The nanobody covered a patch of a GIY-YIG nuclease superfamily protein from Candidatus Brocadiaceae where a strand, a helix and nearby loops come together. The strand offered hydrophobic side chains and backbone groups available for hydrogen bonds, the helix added a phenylalanine, and charged residues lined the rim. All structures and binding outcomes described here came from computation, not measurement.

Target sequence: MDGVEKNHNYFYQKYSGNRLPQRIFYQNIVGSGTAMFADALFLRVICAYVRRLKMKNWFLYMIRCKHGRLYTGVTTDVERRFVEHTRNNKKGAKCLRGKAPLTLVMKKKIGSKSMALKIESRVKRLSKIKKEMLVDGKIEMKEL

Starting nanobody: EVQLVESGGGLVQAGGSLRLSCVASGITIGNDSLAWYRQPPGNERDWVATIYKSNTYYADSVKGRFTVSRDNAKNTLYLQMNSLEPEDTATYYCWDSKAMIWGQGTLVTVSS

This is the structural model for those sequences.
Amino acid sequence: MDGVEKNHNYFYQKYSGNRLPQRIFYQNIVGSGTAMFADALFLRVICAYVRRLKMKNWFLYMIRCKHGRLYTGVTTDVERRFVEHTRNNKKGAKCLRGKAPLTLVMKKKIGSKSMALKIESRVKRLSKIKKEMLVDGKIEMKEL
Amino acid sequence: EVQLVESGGGLVQAGGSLRLSCVASGITIGNDSLAWYRQPPGNERDWVATIYKSNTYYADSVKGRFTVSRDNAKNTLYLQMNSLEPEDTATYYCWDSKAMIWGQGTLVTVSS
Repeated sequence: MDGVEKNHNYFYQKYSGNRLPQRIFYQNIVGSGTAMFADALFLRVICAYVRRLKMKNWFLYMIRCKHGRLYTGVTTDVERRFVEHTRNNKKGAKCLRGKAPLTLVMKKKIGSKSMALKIESRVKRLSKIKKEMLVDGKIEMKEL
Repeated sequence: EVQLVESGGGLVQAGGSLRLSCVASGITIGNDSLAWYRQPPGNERDWVATIYKSNTYYADSVKGRFTVSRDNAKNTLYLQMNSLEPEDTATYYCWDSKAMIWGQGTLVTVSS
């Protein structure tokens, strides 16, 4: 076995299950005459992971409605979503219909969808006073 | 007392331009979210544009023709309206989300 390429089973354990599939490494390694199976799968896994991290960012935003009430939402595109809300049609949130004037009063980049949904849930449960403090910048999203 | 006063409306021919001003007094507009709405004759107020910090948002019907801006030194919100069409005829109102007040409006009439 000395001088023979590293076996691909070593990398199976490192990237199996919820981690990453190992079989892609095999095809690239075998093709070169040197078995570098783990490198190819590792690269595909890293590329997929990097692409997922560079997927569209999610934002938390808040809209002030008629009579001062605050609406909280999350989206990947605040401009599109805000414009949808102002059209007073089925694309906007049902609870915002007839609530003009609508104005965007807070927009914060969160990142992942899962984190945005967690933060949205926490913000929706805040008192009106605390929501107003978020809008005014007197407390930060991190402090929630 | 907080007050918003619009000016700059008038009669203009289709294809023309107007610049509306909304001067605030009794409040500093600073980073407030500010908006322009318009009310065509016999209709409800429709959203036109919003400015929030450095971001601007426009209704589809005015995008590319209208530009909202503010000058914090003059405590003034602006709406530059270009390539005006008869369908732009309306009373234009500014709105301050923090004070939750309207201005009195300025009439824009676009003739064909």

Residues are numbered sequentially along each chain, without an antibody numbering scheme. At the start, the binder's Ser33 in CDR1 and Tyr52 in CDR2 lay along the target strand from Thr103 to Lys107. Binder Trp47, Thr50 and Tyr57 gathered around target Phe82 on the helix, while Tyr37, Trp95 and Trp102 enclosed the target's loop residue Pro101. Each variant was made from, and compared with, the best design so far, called the working design.

The first replacement, S33F, changed a small CDR1 residue that rested against target Thr103 and Val105 and hydrogen-bonded to the backbone of Leu104. It was predicted to impair binding severely. No reliable pose emerged, probably because a phenyl ring needed more room than this spot beside the strand allowed.

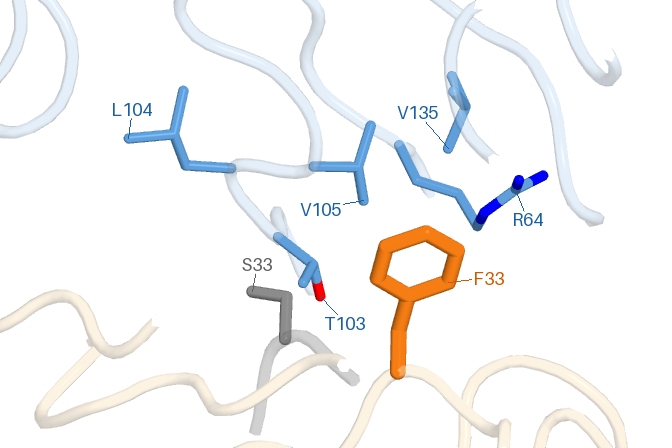
S33F beside target Thr103, Leu104 and Val105, with the old side chain gray, the new one orange and target residues blue. Dashes in these pictures mark polar contacts in a single prediction; the text goes by what most predictions agree on, which may be fewer bonds.

N55S shortened a CDR2 residue that only grazed target Lys107. This variant ranked higher and became the working design. Ser55 hydrogen-bonded to Lys107, and the binder's Tyr57 now did so too. The compact hydroxyl side chain may have fitted this polar edge better than the amide.

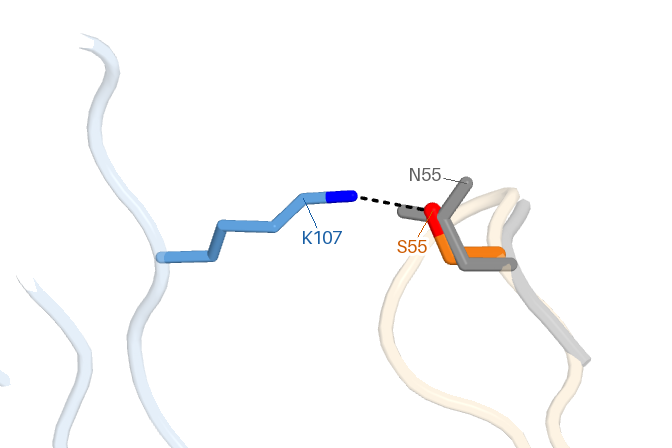
N55S near target Lys107.

Y52L replaced the CDR2 tyrosine that lay over target Leu104, Val105 and Met106 and hydrogen-bonded to the backbone of Lys107. The variant ranked far lower. Leucine reached the same hydrophobic residues but could not make that bond. Binder Ser55 also let go of Lys107, and Thr50 and Tyr57 came off Phe82, suggesting that the ring had helped seat the whole loop.

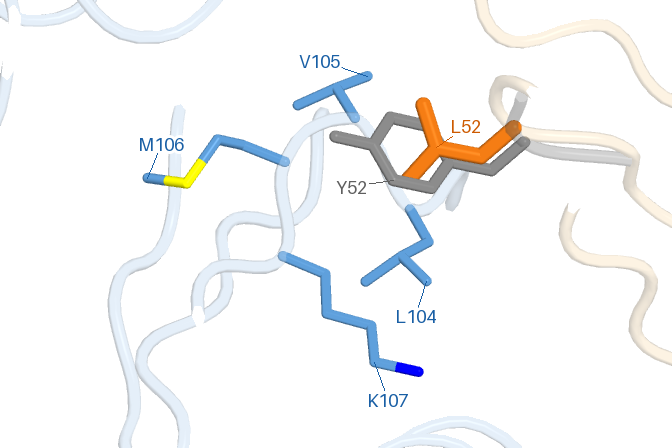
Y52L against target Leu104, Val105, Met106 and Lys107.

Y52D put an acid in place of the same strand-covering tyrosine. Predicted binding was again greatly impaired, and the complex could not be placed with confidence. A short carboxylate would cover little of this hydrophobic surface and be costly to strip of water.

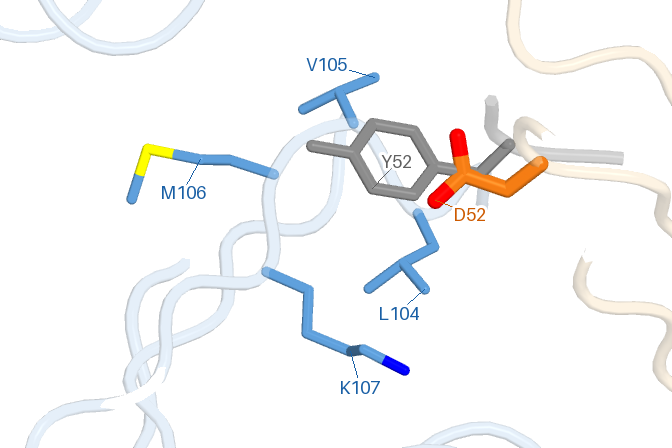
Y52D with target residues Leu104 through Lys107.

The next variant combined L34R, Y52K, S55R and Y57L. Binder Leu34 had brushed target Thr103, Tyr52 had covered the strand, Ser55 had bonded to Lys107, and Tyr57 had touched Glu79, Phe82, Leu104 and Lys107. It ranked far below the working design. In a shifted pose, Lys52 paired with target Glu79 but sat near the like charge of Lys107, Arg55 paired with Asp77, Leu57 met Glu79 and Val83, and Arg34 found no lasting partner. The new salt bridges apparently could not repay the lost packing on the strand and Phe82.

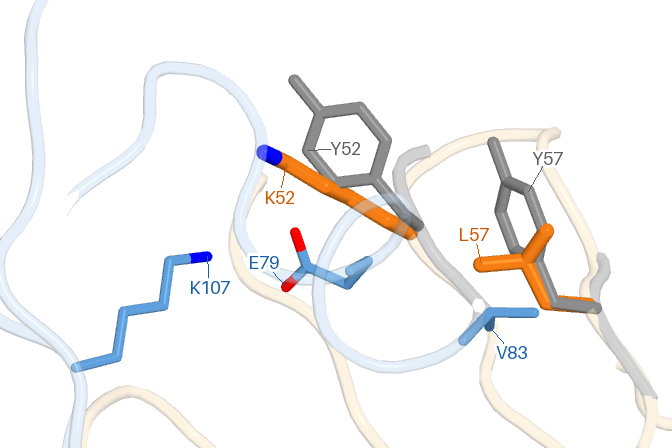
Y57L and Y52K near target Glu79, Val83 and Lys107, with the old binder laid onto the new pose.

T50F, Y52L, Y57L and K98N came together. Binder Thr50 had touched target Phe82, the two tyrosines had spanned strand and helix, and Lys98 in CDR3 had no consistent contact. The set was predicted to impair binding heavily and gave no dependable pose. Y52L had been damaging alone and may have sufficed, leaving the other replacements unjudged.

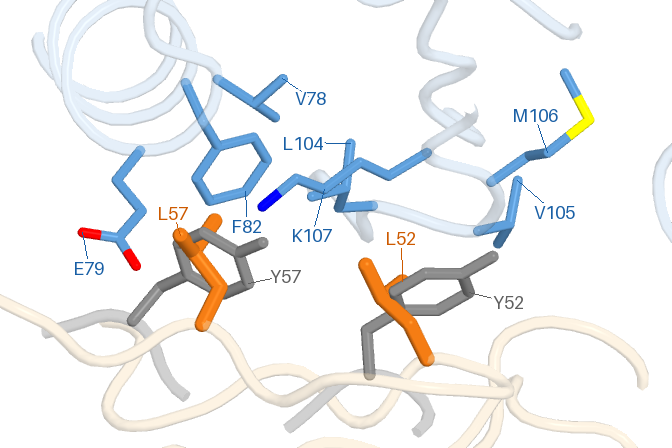
Y57L and Y52L with target Glu79, Phe82 and Leu104 through Lys107.

Another variant joined S33G, Y58F, S97V and M100G. Binder Ser33 had bonded to the strand, Tyr58 had skimmed target Val83, Ser97 had touched Thr103 and bonded through its backbone to Arg64, and Met100 had leaned on His67 and Gly68. It ranked much lower, with no trustworthy pose. Two new glycines may have removed packing and loosened the loops, but no single cause could be assigned.

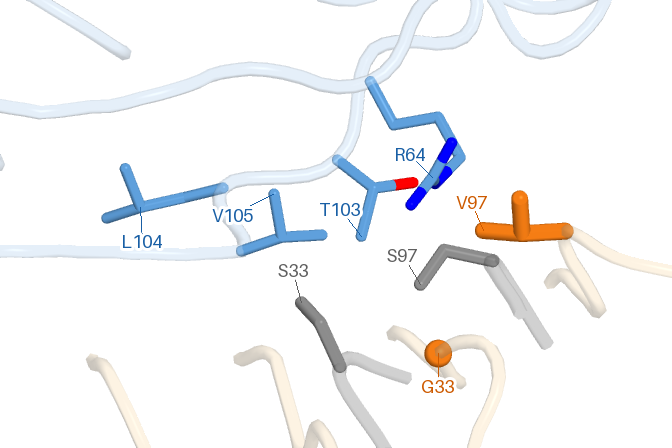
S97V and S33G near target Arg64, Thr103, Leu104 and Val105.

Y57M exchanged the CDR2 ring that sat against target Glu79, Phe82 and Leu104 and bonded to Lys107. This replacement was predicted to improve binding and was carried forward. Methionine kept the packing, though not the hydrogen bond. Binder Ser55 now bonded to Glu79, Lys63 lost its salt bridge to that glutamate, and Tyr52 switched its bond from the backbone of Lys107 to that of Val105. A flexible, nonpolar side chain probably let the loop settle more comfortably between helix and strand.

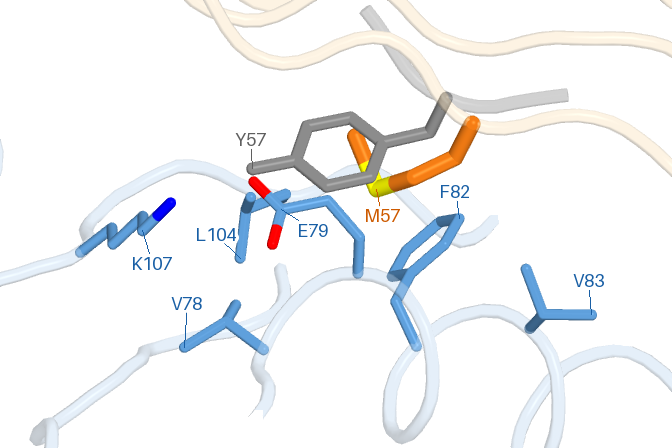
Y57M among target Glu79, Phe82, Val83, Leu104 and Lys107.

M57R then placed a charge where methionine had nestled against target Glu79, Phe82 and Leu104. The variant fell far down the ranking and yielded no credible pose. Although Glu79 offered an opposite charge, burying a bulky guanidinium group beside Phe82 and Leu104 was probably too costly.

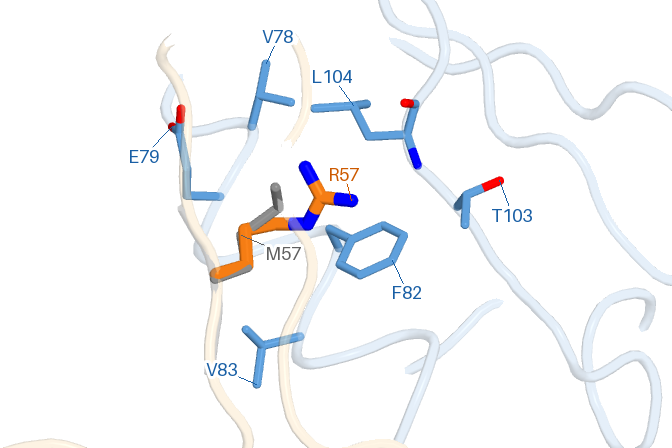
M57R near target Glu79, Phe82 and Leu104, with the variant laid onto the earlier design's pose.

A35P altered a CDR1 residue in only faint contact with target Thr103. Predicted binding was essentially unchanged, and the working design kept alanine. Proline brushed Leu102 and Thr103. Elsewhere, gains such as a salt bridge from binder Lys98 to target Asp136 seemed to offset losses such as the contact of binder Thr50 with target Phe82.

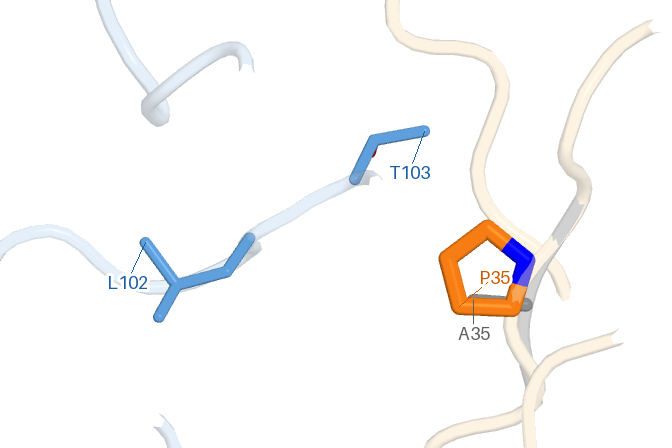
A35P beside target Leu102 and Thr103.

Y52L was tried again, now alongside Met57, where the tyrosine covered target Leu104 through Met106 and bonded to the backbone of Val105. Once more it ranked far lower. Leucine touched Leu104 through Lys107, and binder Ser33 and Trp95 gained strand contacts, but Tyr37, Trp47 and Thr50 lost their packing on target Pro101, Thr86 and Phe82, respectively. A branched side chain seemed unable to hold the binder as the flat ring did.

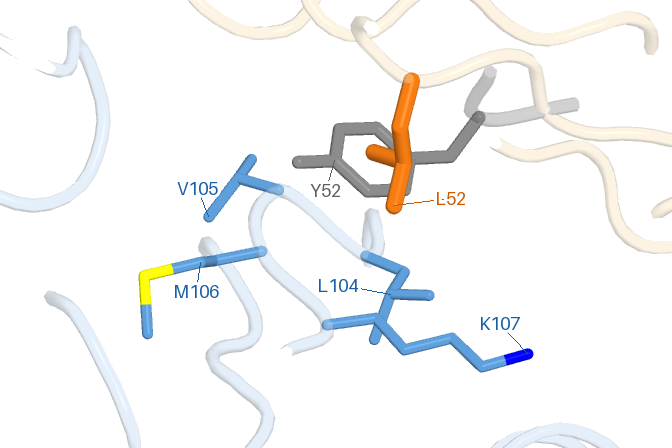
Y52L in the Met57 design, with target Leu104 through Lys107.

Y52W, S55T, Y58F and S97N were introduced as a group. Binder Tyr52 had lain on the strand, Ser55 had bonded to target Glu79, Tyr58 had grazed Val83, and Ser97 had bonded to Thr103. The group was predicted to impair binding. Trp52 extended to Lys107, Asn97 bonded to both Arg64 and Thr103, and Phe58 stayed peripheral. However, Trp52 lacked the bond to Val105 and Thr55 the bond to Glu79. Those losses may have mattered, but the contacts did not single out a cause.

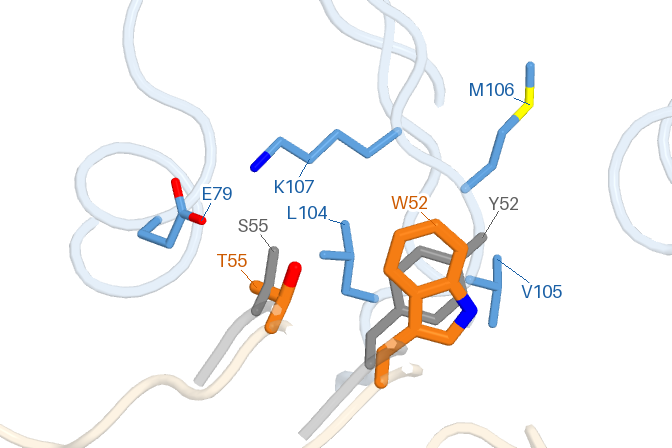
Y52W and S55T with target Glu79 and Leu104 through Lys107.

Y52I, S55F, T56W and M57F remodelled CDR2, where Tyr52 had covered the target strand, Ser55 had bonded to Glu79, Thr56 had just reached it, and Met57 had filled the space by Phe82 and Leu104. The result ranked far lower, and its pose remained uncertain. Three consecutive aromatics may have crowded the helix while position 52 lost its ring.

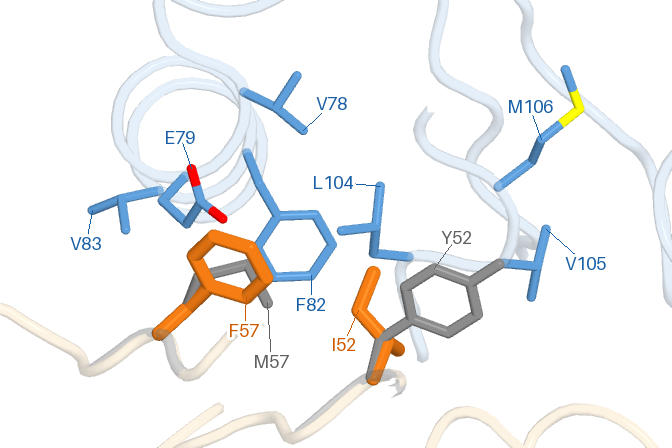
M57F and Y52I near target Glu79, Phe82 and Leu104 through Met106, with the variant laid onto the earlier design's pose.

S33E, S55D, M57Y and M100L changed all three CDRs. The two serines had bonded to the target's Leu104 backbone and to Glu79, Met57 had packed by Phe82, and Met100 against His67 and Gly68. A large impairment of binding was predicted, and no convincing pose was found. Asp55 could have repelled Glu79, and Glu33 could have crowded the strand, though neither was tested alone.

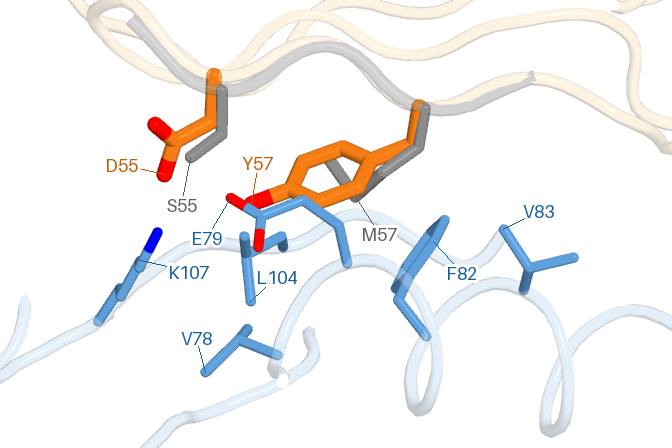
M57Y and S55D near target Glu79, Phe82, Leu104 and Lys107, with the variant laid onto the earlier design's pose.

Y52F removed only the hydroxyl from the tyrosine that covered target Leu104 through Met106 and bonded to the Val105 backbone. It ranked about level with the working design and was not adopted. Phenylalanine kept the packing without the bond, which suggested that the ring mattered much more than the hydroxyl.

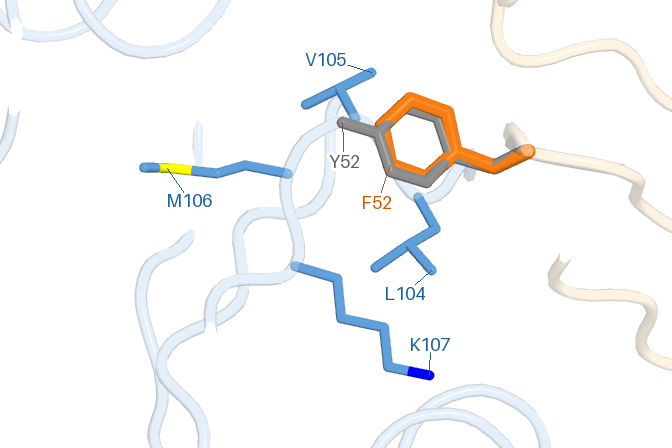
Y52F over target Leu104, Val105, Met106 and Lys107.

Y52H offered a smaller, more polar ring in place of that tyrosine on the strand. This one ranked lower. Histidine bonded to the backbone of target Leu104 and touched Leu104 and Val105, but no longer reached Met106. The new bond apparently did not compensate for reduced hydrophobic coverage.

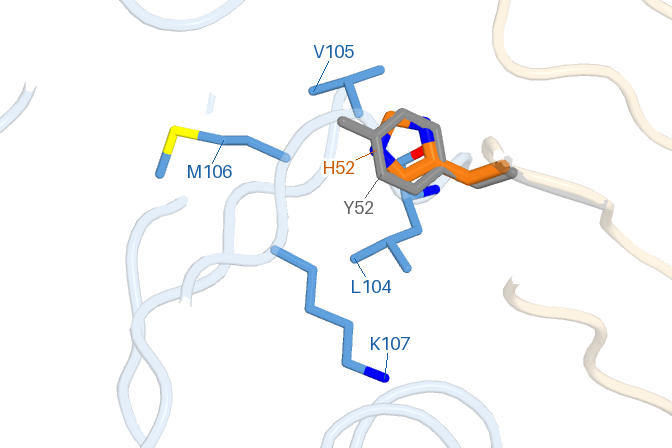
Y52H beside target Leu104 through Lys107.

D32E, S33G, L34E and Y52W paired changes in CDR1 with a larger ring in CDR2. Binder Asp32 and Leu34 had no persistent contacts, Ser33 bonded to the backbone of target Leu104, and Tyr52 covered the strand. Together they were predicted to improve binding, and all were kept. Glu32 formed a salt bridge with target Arg64 and packed against Val105 and Val135, despite the nearby like charges of Glu132 and Asp136. Gly33 and Glu34 touched the strand only lightly. Trp52 spanned Leu104 through Lys107 and bonded to the Val105 backbone, while binder Met57 gained Val83 and Lys98 paired with Asp136. Longer reach at positions 32 and 52 plausibly helped, but neither was isolated, and both Y52W and S33G had also appeared in lower-ranked combinations.

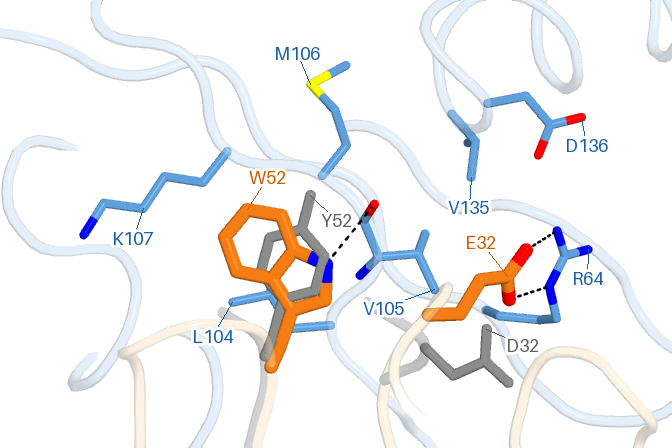
Y52W and D32E with target Arg64, Leu104 through Lys107, Val135 and Asp136.

That variant was the best overall. Carrying D32E, S33G, L34E, Y52W, N55S and Y57M, it ranked far higher than the starting nanobody, and its interface was predicted with confidence.

Final nanobody: EVQLVESGGGLVQAGGSLRLSCVASGITIGNEGEAWYRQPPGNERDWVATIWKSSTMYADSVKGRFTVSRDNAKNTLYLQMNSLEPEDTATYYCWDSKAMIWGQGTLVTVSS

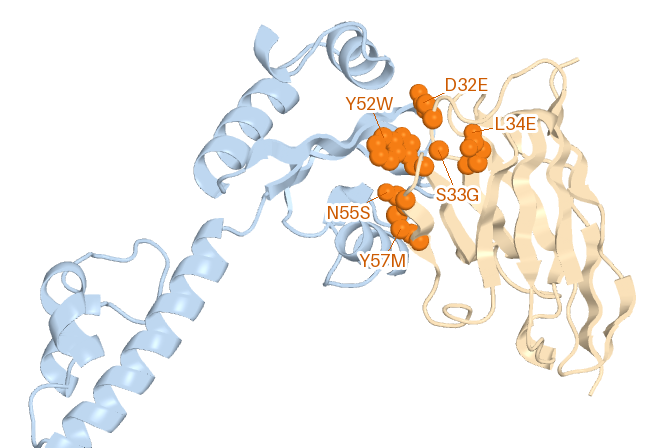
The final complex, with the target pale blue, the binder pale orange and side chains differing from the start as orange spheres.

For this target, the predictions favored a broad aromatic side chain at binder position 52, covering the strand from Leu104 to Met106. Tyrosine and phenylalanine served about equally, and tryptophan suited the final combination. They favored flexible, nonpolar methionine at 57, against target Phe82 and Leu104, and a small hydrogen-bonding serine at 55, near Glu79. Position 33 was small in every retained design, and glutamate at 32 reached target Arg64, although its separate value remained unknown.

Around these sites, the best model retained binder Tyr37, Trp95 and Trp102 on target Pro101, Trp47 and Thr50 on the helix, and Asp60 paired with Arg87, none of them tested singly. The predictions argued against leucine, aspartate or histidine at 52, arginine at 57 and phenylalanine at 33. Overall, they favored close nonpolar packing at the center, with charges left to the rim.